Scientist: The target is archease from Candidatus Verstraetearchaeota: MVYSYLDHPSDVYVHVVADSLEGIFEEAAKATFDVMIDVASVEDKEVIDIELDGIDLEQLLYKWIDHLLFLFDAKSFVISKAKVEKIEKINDKYVIKSKVFGEEYNPKKHGHKTGVKAMTYSLMKIVKNEKWEAFFVLDI

The starting antibody Fv, numbered sequentially along each chain, is: VH: EVQLVQSGAEVKKPGASVKVSCKASGYTFTMRYIYWVRQAPGQGLEWIGEIYPSRGNANFNEKFKSRATLTVDTSTSTAYLELSSLRSEDTAVYYCARQGVKDYWGQGTLVTVSS VL: DIQMTQSPSSLSASVGDRVTITCKASQNIRDWLAWFQQKPGKAPKGLIYSATSLQSGVPSRFSGSGSGTDFTLTISSLQPEDFATYYCQQGSGDTYTFGQGTKVEIK

Folding the sequences together gives this model.
């Protein structure tokens, strides 16, 4: 499991590699918060349960990251990690069931890096080769 | 403080139904699963099911799936377990719980099923 | 359903002993495993989540280890308040399953 940031002229272009589809969503969550704050400084003081669905994996990833950005912007919640229980296809939709661990945002503790304005579909790709890989752009 | 406060003890006859309430406070009710566990006298813990309040969907232990119903009332932050077609082996203490980095449990509700 | 088998069913130990309790899952549950303590007449109390992470307020003499199918709870130096029944619980996927419990008794 790893994530890295690829060259992009104006936004943040994220690359994620994991052994499973669930791992992709876990690492994508961590990568997104590591753009904005010092993820390593976040303690597991609270957990939030998240269940979402999408018509395909790309919409599910979009909704997943968009929801995490909502938790940051509206609820002042920062994560240390996400644990994805499962991603299943049910009745032509993909469903993610997960927990996110973290605490209330404190700029003095967690820092302030780059603000993420939105999740996008730009350059989004989810593929399985020997491992799963995902690519997506965060609008800053 | 997070609290889960359950309804009082119940005595029921075989074949009846029981409905146990669990009122939550101290956290955002819609953002956390509530799960239900029971314990018969002298026995271990048995998971019954869980409900996600914001969507109202529930998951069940297969053993209870045909007789158990989980519901919520988000306006009162209250979860409910209803168990139908009661038998003597359903005599147990029933708990509601909220999982997390710290788990919170209700005080338990004794349901006694006797003829 | 995923079956959880604890060993031993009970044990006797003295204050200061190192106590080890094991839990086996019938299939790979990654690290979706929790440990609970229960004293007579009381609701269970969480000790460990995610197989190895100590819950807030739990003494450091408690530790969890393992992943996949084999998990262990260790009490490094048993204290008088630790005489209780211990349960593992898997929470992988849609359903949760408890082990049958391990009663830790005073010797």
């Amino acid at each position: 499991m790893v994530y890295s940031y690829l060259d992009h002229p104006s936004d943040v272009y994220v690359h994620v590699v994991a052994d499973s589809l669930e791992g992709i969503f876990e690492e994508a969550a961590k990568a997104t918060f590591d753009v904005m704050i010092d993820v390593a400084s976040v303690e597991d003081k609270e957990v939030i349960d998240i269940e979402l669905d999408g018509i395909d994996l790309e919409q599910l990833l979009y909704k997943w990251i968009d929801h995490l950005l909502f938790l940051f912007d509206a609820k002042s919640f920062v994560i240390s990690k996400a644990k994805v229980e499962k991603i299943e296809k049910i009745n032509d939709k993909y469903v993610i069931k997960s927990k996110v661990f973290g605490e209330e945002y404190n700029p003095k503790k967690h820092g302030h890096k780059t603000g993420v304005k939105a999740m996008t579909y730009s350059l989004m790709k989810i593929v399985k080769n020997e491992k799963w890989e995902a690519f997506f752009v965060l609008d800053i | 403080e997070v609290q889960l406060v359950q309804s009082g003890a119940e005595v029921k006859k075989p074949g009846a139904s029981v409905k146990v309430s669990c009122k939550a406070s101290g956290y955002t009710f819609t953002m956390r699963y509530i799960y239900w566990v029971r314990q018969a006298p002298g026995q271990g813990l048995e998971w019954i099911g869980e409900i996600y309040p914001s969507r109202g969907n529930a998951n069940f232990n297969e053993k209870f799936k045909s007789r158990a119903t989980l519901t919520v009332d988000t306006s009162t932050s209250t979860a409910y377990l209803e168990l139908s077609s009661l038998r003597s082996e359903d005599t147990a203490v029933y708990y509601c719980a909220r999982q997390g980095v710290k788990d919170y449990w209700g005080q338990g509700t004794l349901v006694t099923v006797s003829s | 359903d995923i079956q959880m088998t604890q060993s031993p069913s009970s044990l006797s130990a003295s204050v200061g002993d190192r106590v080890t309790i094991t839990c086996k899952a019938s299939q790979n549950i990654r690290d979706w495993l929790a440990w609970f303590q229960q004293k007579p007449g009381k609701a269970p109390k969480g000790l460990i989540y995610s197989a190895t992470s100590l819950q807030s307020g739990v003494p450091s003499r408690f530790s969890g280890s393992g992943s996949g199918t084999d998990f262990t709870l260790t009490i490094s130096s048993l204290q008088p308040e630790d005489f209780a029944t211990y349960y593992c619980q898997q929470g992988s996927g849609d359903t949760y399953t408890f082990g049958q419990g391990t009663k830790v008794e005073i010797k």

Every structure and outcome here is a model's prediction rather than an experimental finding.

Does heavy R98L + light S50E favour binding or disfavour it?

Colleague: It is predicted to favour binding, and becomes the working design. Light E50 replaces a hydrogen bond to target K83 with salt bridges to target K81 and K83, and rests against target F101, though acidic target D44 is close. Heavy 98 has no stable target contact either way. Neither substitution can be credited alone.

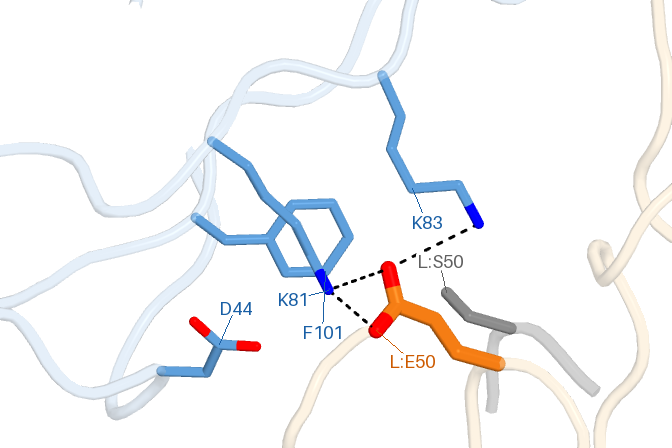
Light S50E beside target D44, K81, K83 and F101, with the old side chain gray, the new orange and the target blue. Here and below, any dashes link polar atoms that lie close in one sampled model; a bond that most other predictions lack is treated as absent in the text.

Scientist: Rank light Y96R against the working design: which should bind more strongly?

Colleague: Neither; they look equivalent, so tyrosine stays. It only grazes target K99, whereas arginine pairs with target E85 but approaches target K97. Attraction and repulsion may cancel.

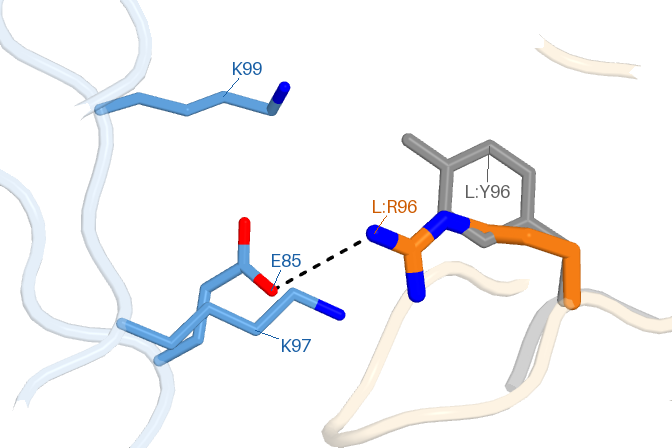
Light Y96R beside target E85, K97 and K99.

Scientist: Predict the consequence of heavy M31F for target engagement.

Colleague: Probably stronger engagement, and it is kept. Both CDR-H1 residues nestle against target I48, L71 and K75 and share a backbone hydrogen bond with target D49. The larger, stiffer ring may fill this mostly nonpolar patch between strand and helix better.

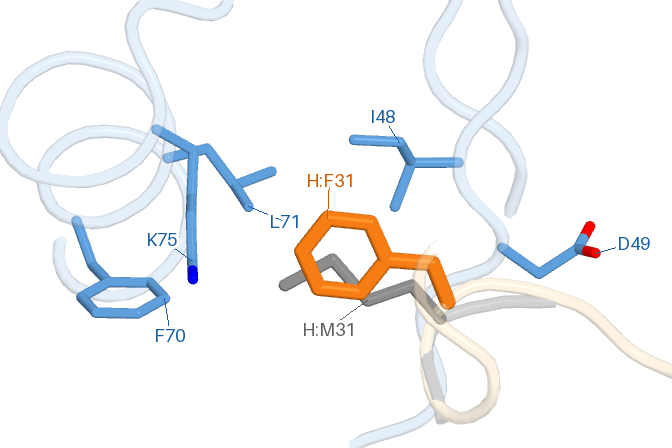
Heavy M31F beside target I48, D49, L71 and K75.

Scientist: Does heavy Y33G + R55N favour binding?

Colleague: It is predicted to disfavour it greatly, and is dropped. Heavy G33 keeps the backbone bond to target D49 but loses the ring's packing against target D49 and K97 and its hydrogen bond to target E51. Heavy N55 gives up salt bridges to target E51 and D53. Heavy Y52 also loses its bonds to the target backbone, suggesting the whole patch loosens.

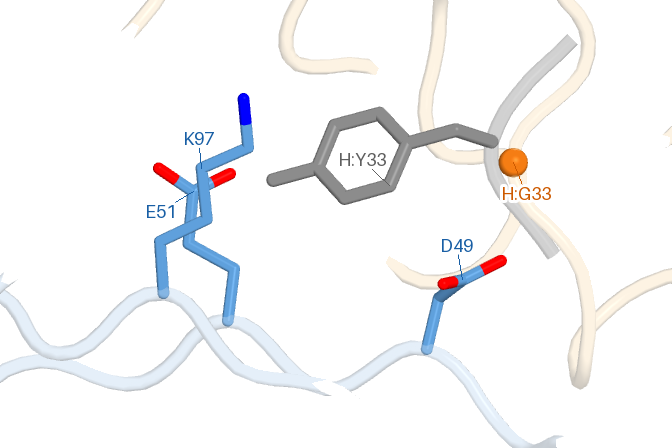
Heavy Y33G beside target D49, E51 and K97.

Scientist: How does heavy R55E + N57A rank against the working design?

Colleague: The working design is expected to bind more strongly, and stays. In CDR-H2, heavy 55 loses its salt bridges to target E51 and D53, and heavy 57 its hydrogen bond to target E51. This acidic stretch probably repels glutamate.

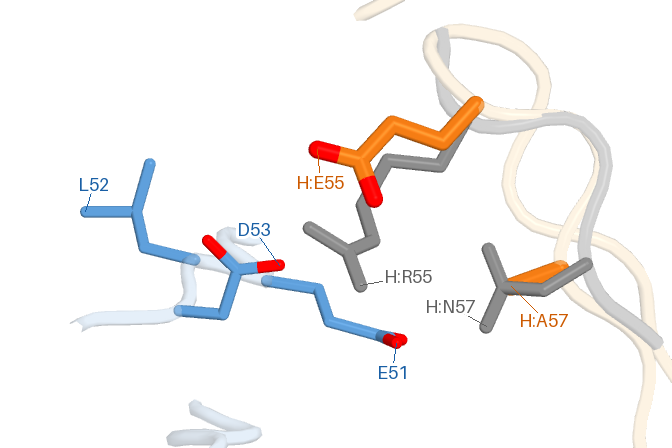
Heavy R55E + N57A beside target E51, L52 and D53.

Scientist: What do you predict for light D31Q + G93S?

Colleague: Probably much weaker engagement, so neither is kept. Light Q31 loses the salt bridge to target K83, and light S93 the backbone hydrogen bond to target K97. Light W32, light Y49 and heavy F31 also lose some packing, so the cost may extend beyond the substituted sites.

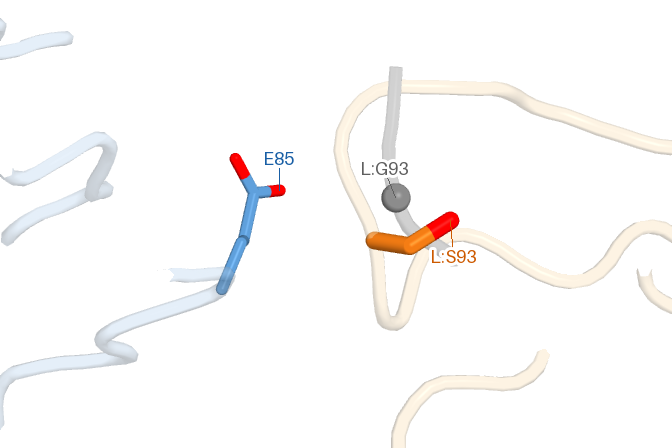
Light G93S beside target E85.

Scientist: Is heavy Y52R + light Y49L favourable or unfavourable?

Colleague: Strongly unfavourable in the prediction, and it is discarded. Heavy Y52 lies along target D49, I50 and E51, hydrogen bonding to that strand's backbone, while light Y49, in the framework, meets target F101. The variant cannot be placed reliably on the target, so its contacts are unknown.

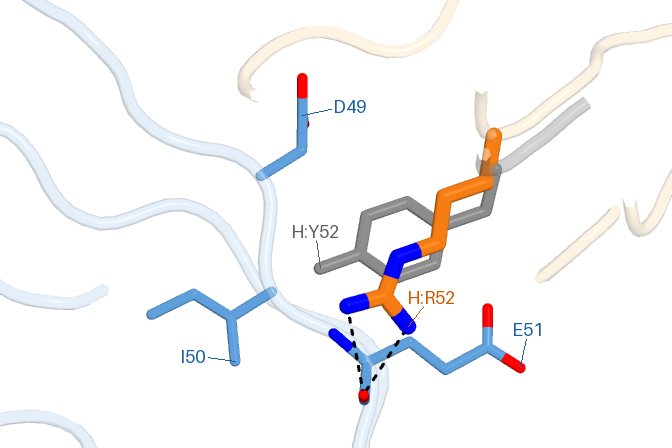
Heavy Y52R beside target D49, I50 and E51.

Scientist: Which should bind more strongly, light R30Y + S92H or the working design?

Colleague: They look equivalent, so nothing changes. Light Y30 loses arginine's hydrogen bond to the backbone of target V84, and light H92 only brushes target E85. Target K97 trades its bond with light G93 for one with light Y96, which may limit the cost.

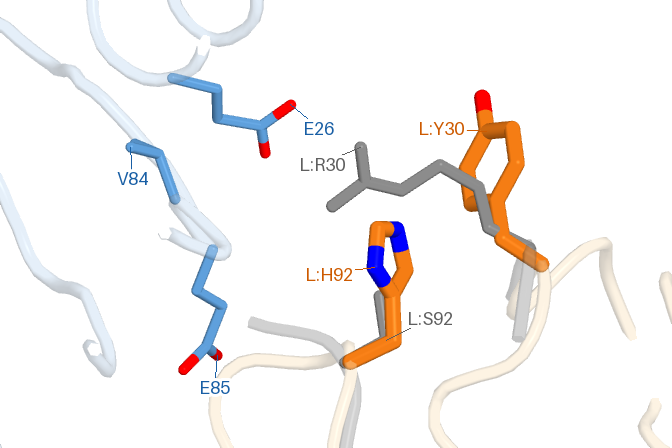
Light R30Y + S92H beside target E26, V84 and E85.

Scientist: Predict the effect of light Y49V + S92N + D94T.

Colleague: Probably weaker engagement, and it is set aside. Light V49 no longer reaches target F101, and light T94 lacks aspartate's salt bridges to target K86 and K97. Light N92 adds only marginal contact with target E85.

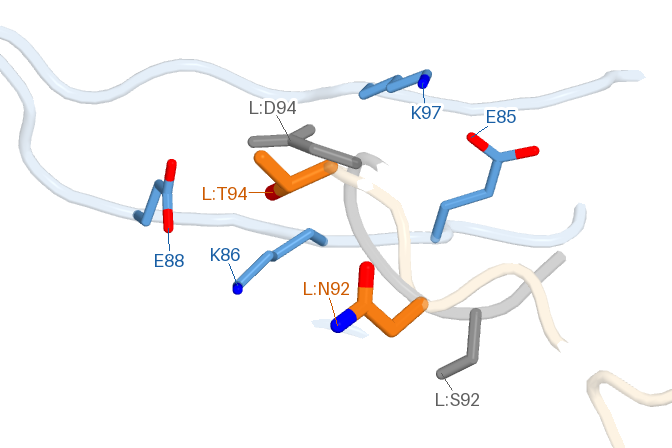
Light D94T + S92N beside target E85, K86, E88 and K97.

Scientist: Does heavy N57H favour binding or disfavour it?

Colleague: Neither, the prediction suggests, so asparagine stays. Both residues hydrogen bond to target E51, and histidine's extra packing there brings no evident gain.

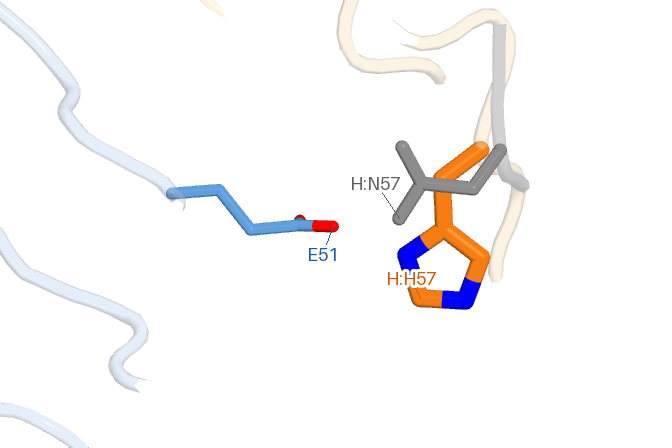
Heavy N57H beside target E51.

Scientist: Rank heavy Y33F + light E50S + light G91L against the working design.

Colleague: The variant is predicted to bind more strongly, and becomes the working design. Heavy F33 keeps the ring against target D49 and K97 but loses the hydroxyl's bond to target E51. Light 50 returns to serine, exchanging its salt bridges for a hydrogen bond to target K83, and light 91 still only skims target E85. Light R30 and Y96 gain hydrogen bonds while heavy Y35 and light G93 lose theirs. The contacts do not clearly explain this step.

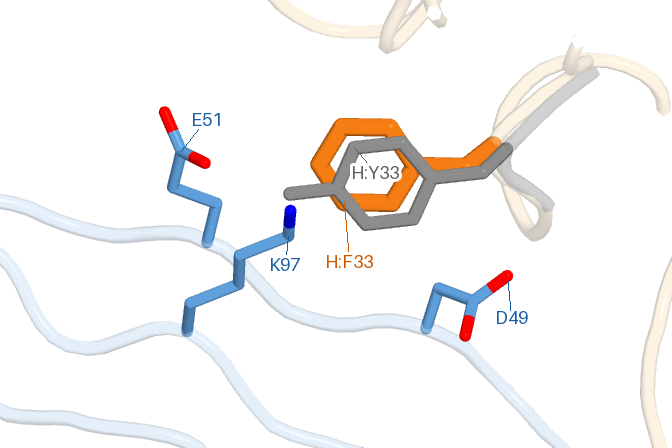
Heavy Y33F beside target D49, E51 and K97.

Scientist: What should light D31H do to engagement?

Colleague: Probably weaken it greatly, so aspartate stays. Histidine still leans against target K83, but the salt bridge is gone, and heavy V101 loses contact with target K45. As a lone substitution, it suggests that negative charge matters at this CDR-L1 position.

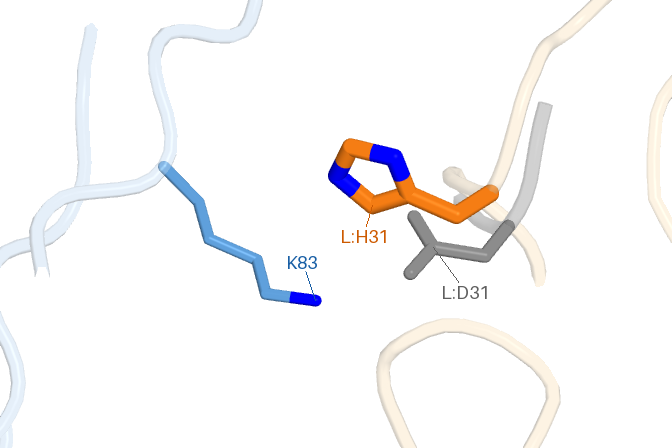
Light D31H beside target K83.

Scientist: Does heavy Y52E + G100N help or hinder binding?

Colleague: It is predicted to hinder it severely, and is dropped. Heavy E52 loses tyrosine's packing and backbone bonds and puts an acid by target D49 and E51. Heavy N100 gains contact with target K99, but heavy R55 loses its bridge to target E51, and heavy V101 leaves target D44 and K45.

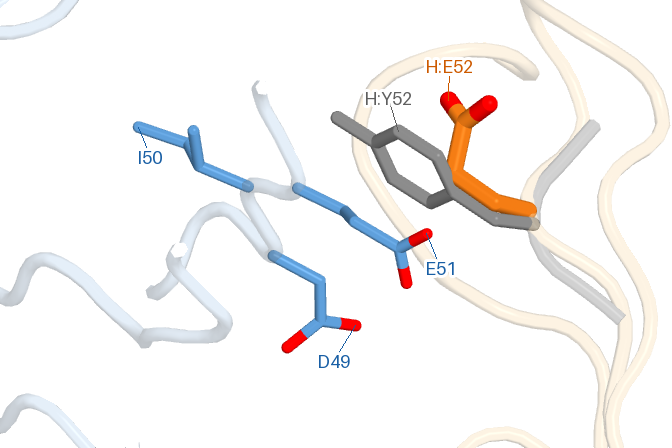
Heavy Y52E beside target D49, I50 and E51.

Scientist: Where does heavy V101T + light D31N rank?

Colleague: Far below the working design in predicted binding, so it is not kept. In CDR-H3, heavy T101 touches target V47 and F101 but releases target D44, K45 and E46. Light N31 offers target K83 a hydrogen bond instead of a salt bridge, again consistent with a need for charge.

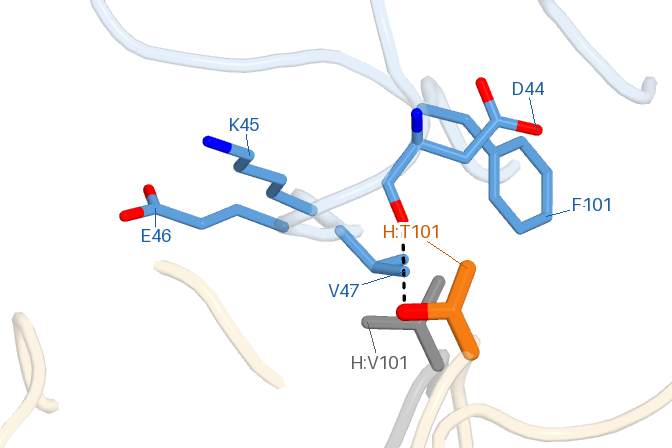
Heavy V101T beside target D44, K45, E46, V47 and F101.

Scientist: Predict the consequence of heavy F31N + G100N.

Colleague: Probably weaker engagement, so the working design stands. Heavy N31 retains target I48 and the backbone bond to target D49 but loses target L71 and K75 on the helix. Heavy N100 again meets target K99 while heavy V101 sheds contacts, hinting that a side chain at heavy 100 shifts the loop.

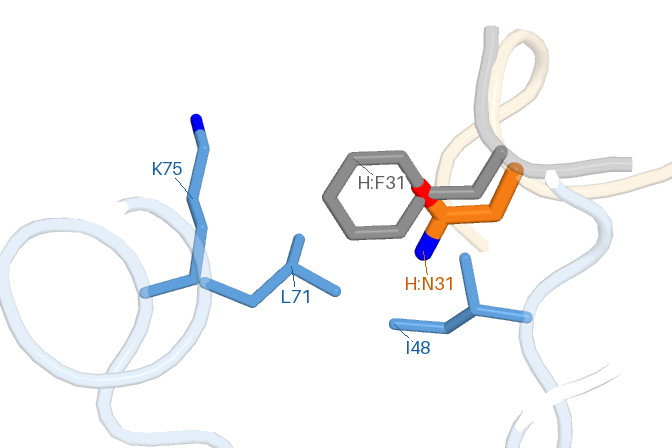
Heavy F31N beside target I48, L71 and K75.

Scientist: Does heavy G100E + light L91I + light D94V favour binding?

Colleague: It is predicted to disfavour it, and is dropped. Heavy E100 gains a salt bridge to target K99, but light V94 loses one to target K86, and heavy V101 slips from target D44. Light I91, like leucine, makes little contact. The losses apparently outweigh the new pairing.

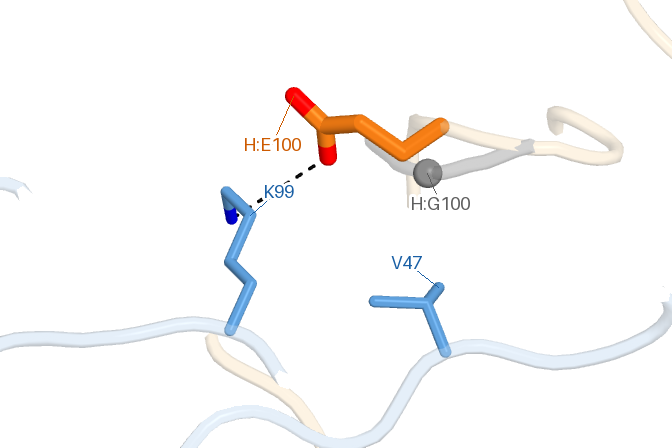
Heavy G100E beside target V47 and K99.

Scientist: Rank heavy F33L + light R30S + light L91E against the working design.

Colleague: The working design is expected to bind far more strongly, and stays. Heavy L33 holds target D49 but loses target K97, and heavy Y52 loses part of its grip, as it does in the step with heavy G33. Light S30 drops the bond to the backbone of target E85, while light E91 sits marginally against that acid, perhaps unfavourably.

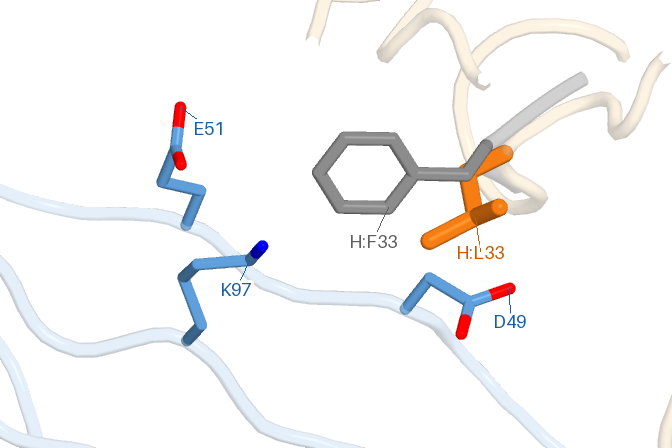
Heavy F33L beside target D49, E51 and K97.

Scientist: Which design is best overall?

Colleague: The one carrying heavy M31F + Y33F + R98L and light G91L. Its predicted binding is far better than the start's, and its interface is confidently modelled: VH: EVQLVQSGAEVKKPGASVKVSCKASGYTFTFRFIYWVRQAPGQGLEWIGEIYPSRGNANFNEKFKSRATLTVDTSTSTAYLELSSLRSEDTAVYYCALQGVKDYWGQGTLVTVSS VL: DIQMTQSPSSLSASVGDRVTITCKASQNIRDWLAWFQQKPGKAPKGLIYSATSLQSGVPSRFSGSGSGTDFTLTISSLQPEDFATYYCQQLSGDTYTFGQGTKVEIK

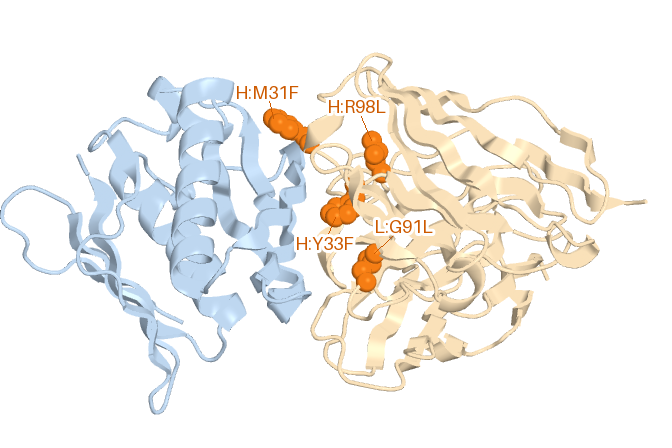
The final complex, with the target pale blue, the binder pale orange and side chains that differ from the start as orange spheres.

Scientist: What does this target want from a binder?

Colleague: The predictions favour aromatic rings along the target strand from I48 to E51: phenylalanine at heavy 31, reaching the neighbouring helix, a ring at heavy 33 that need not carry a hydroxyl, and tyrosine at heavy 52. Only heavy M31F is isolated as a gain.

They also favour matching local charges: light D31 with target K83, the best supported pairing, then light D94 with target K86 and heavy R55 with target E51 and D53. Heavy V101 and light Y49 cover target F101. Heavy R32, heavy E50 and light W32 also form the interface but are never varied.

The predictions argue against neutralising light 31 and, from combined substitutions only, against removing those rings, placing acids at heavy 52 or 55, or replacing heavy G100. On a surface of such mixed charge, a new salt bridge may bring no benefit if it sits beside a like charge or displaces existing contacts.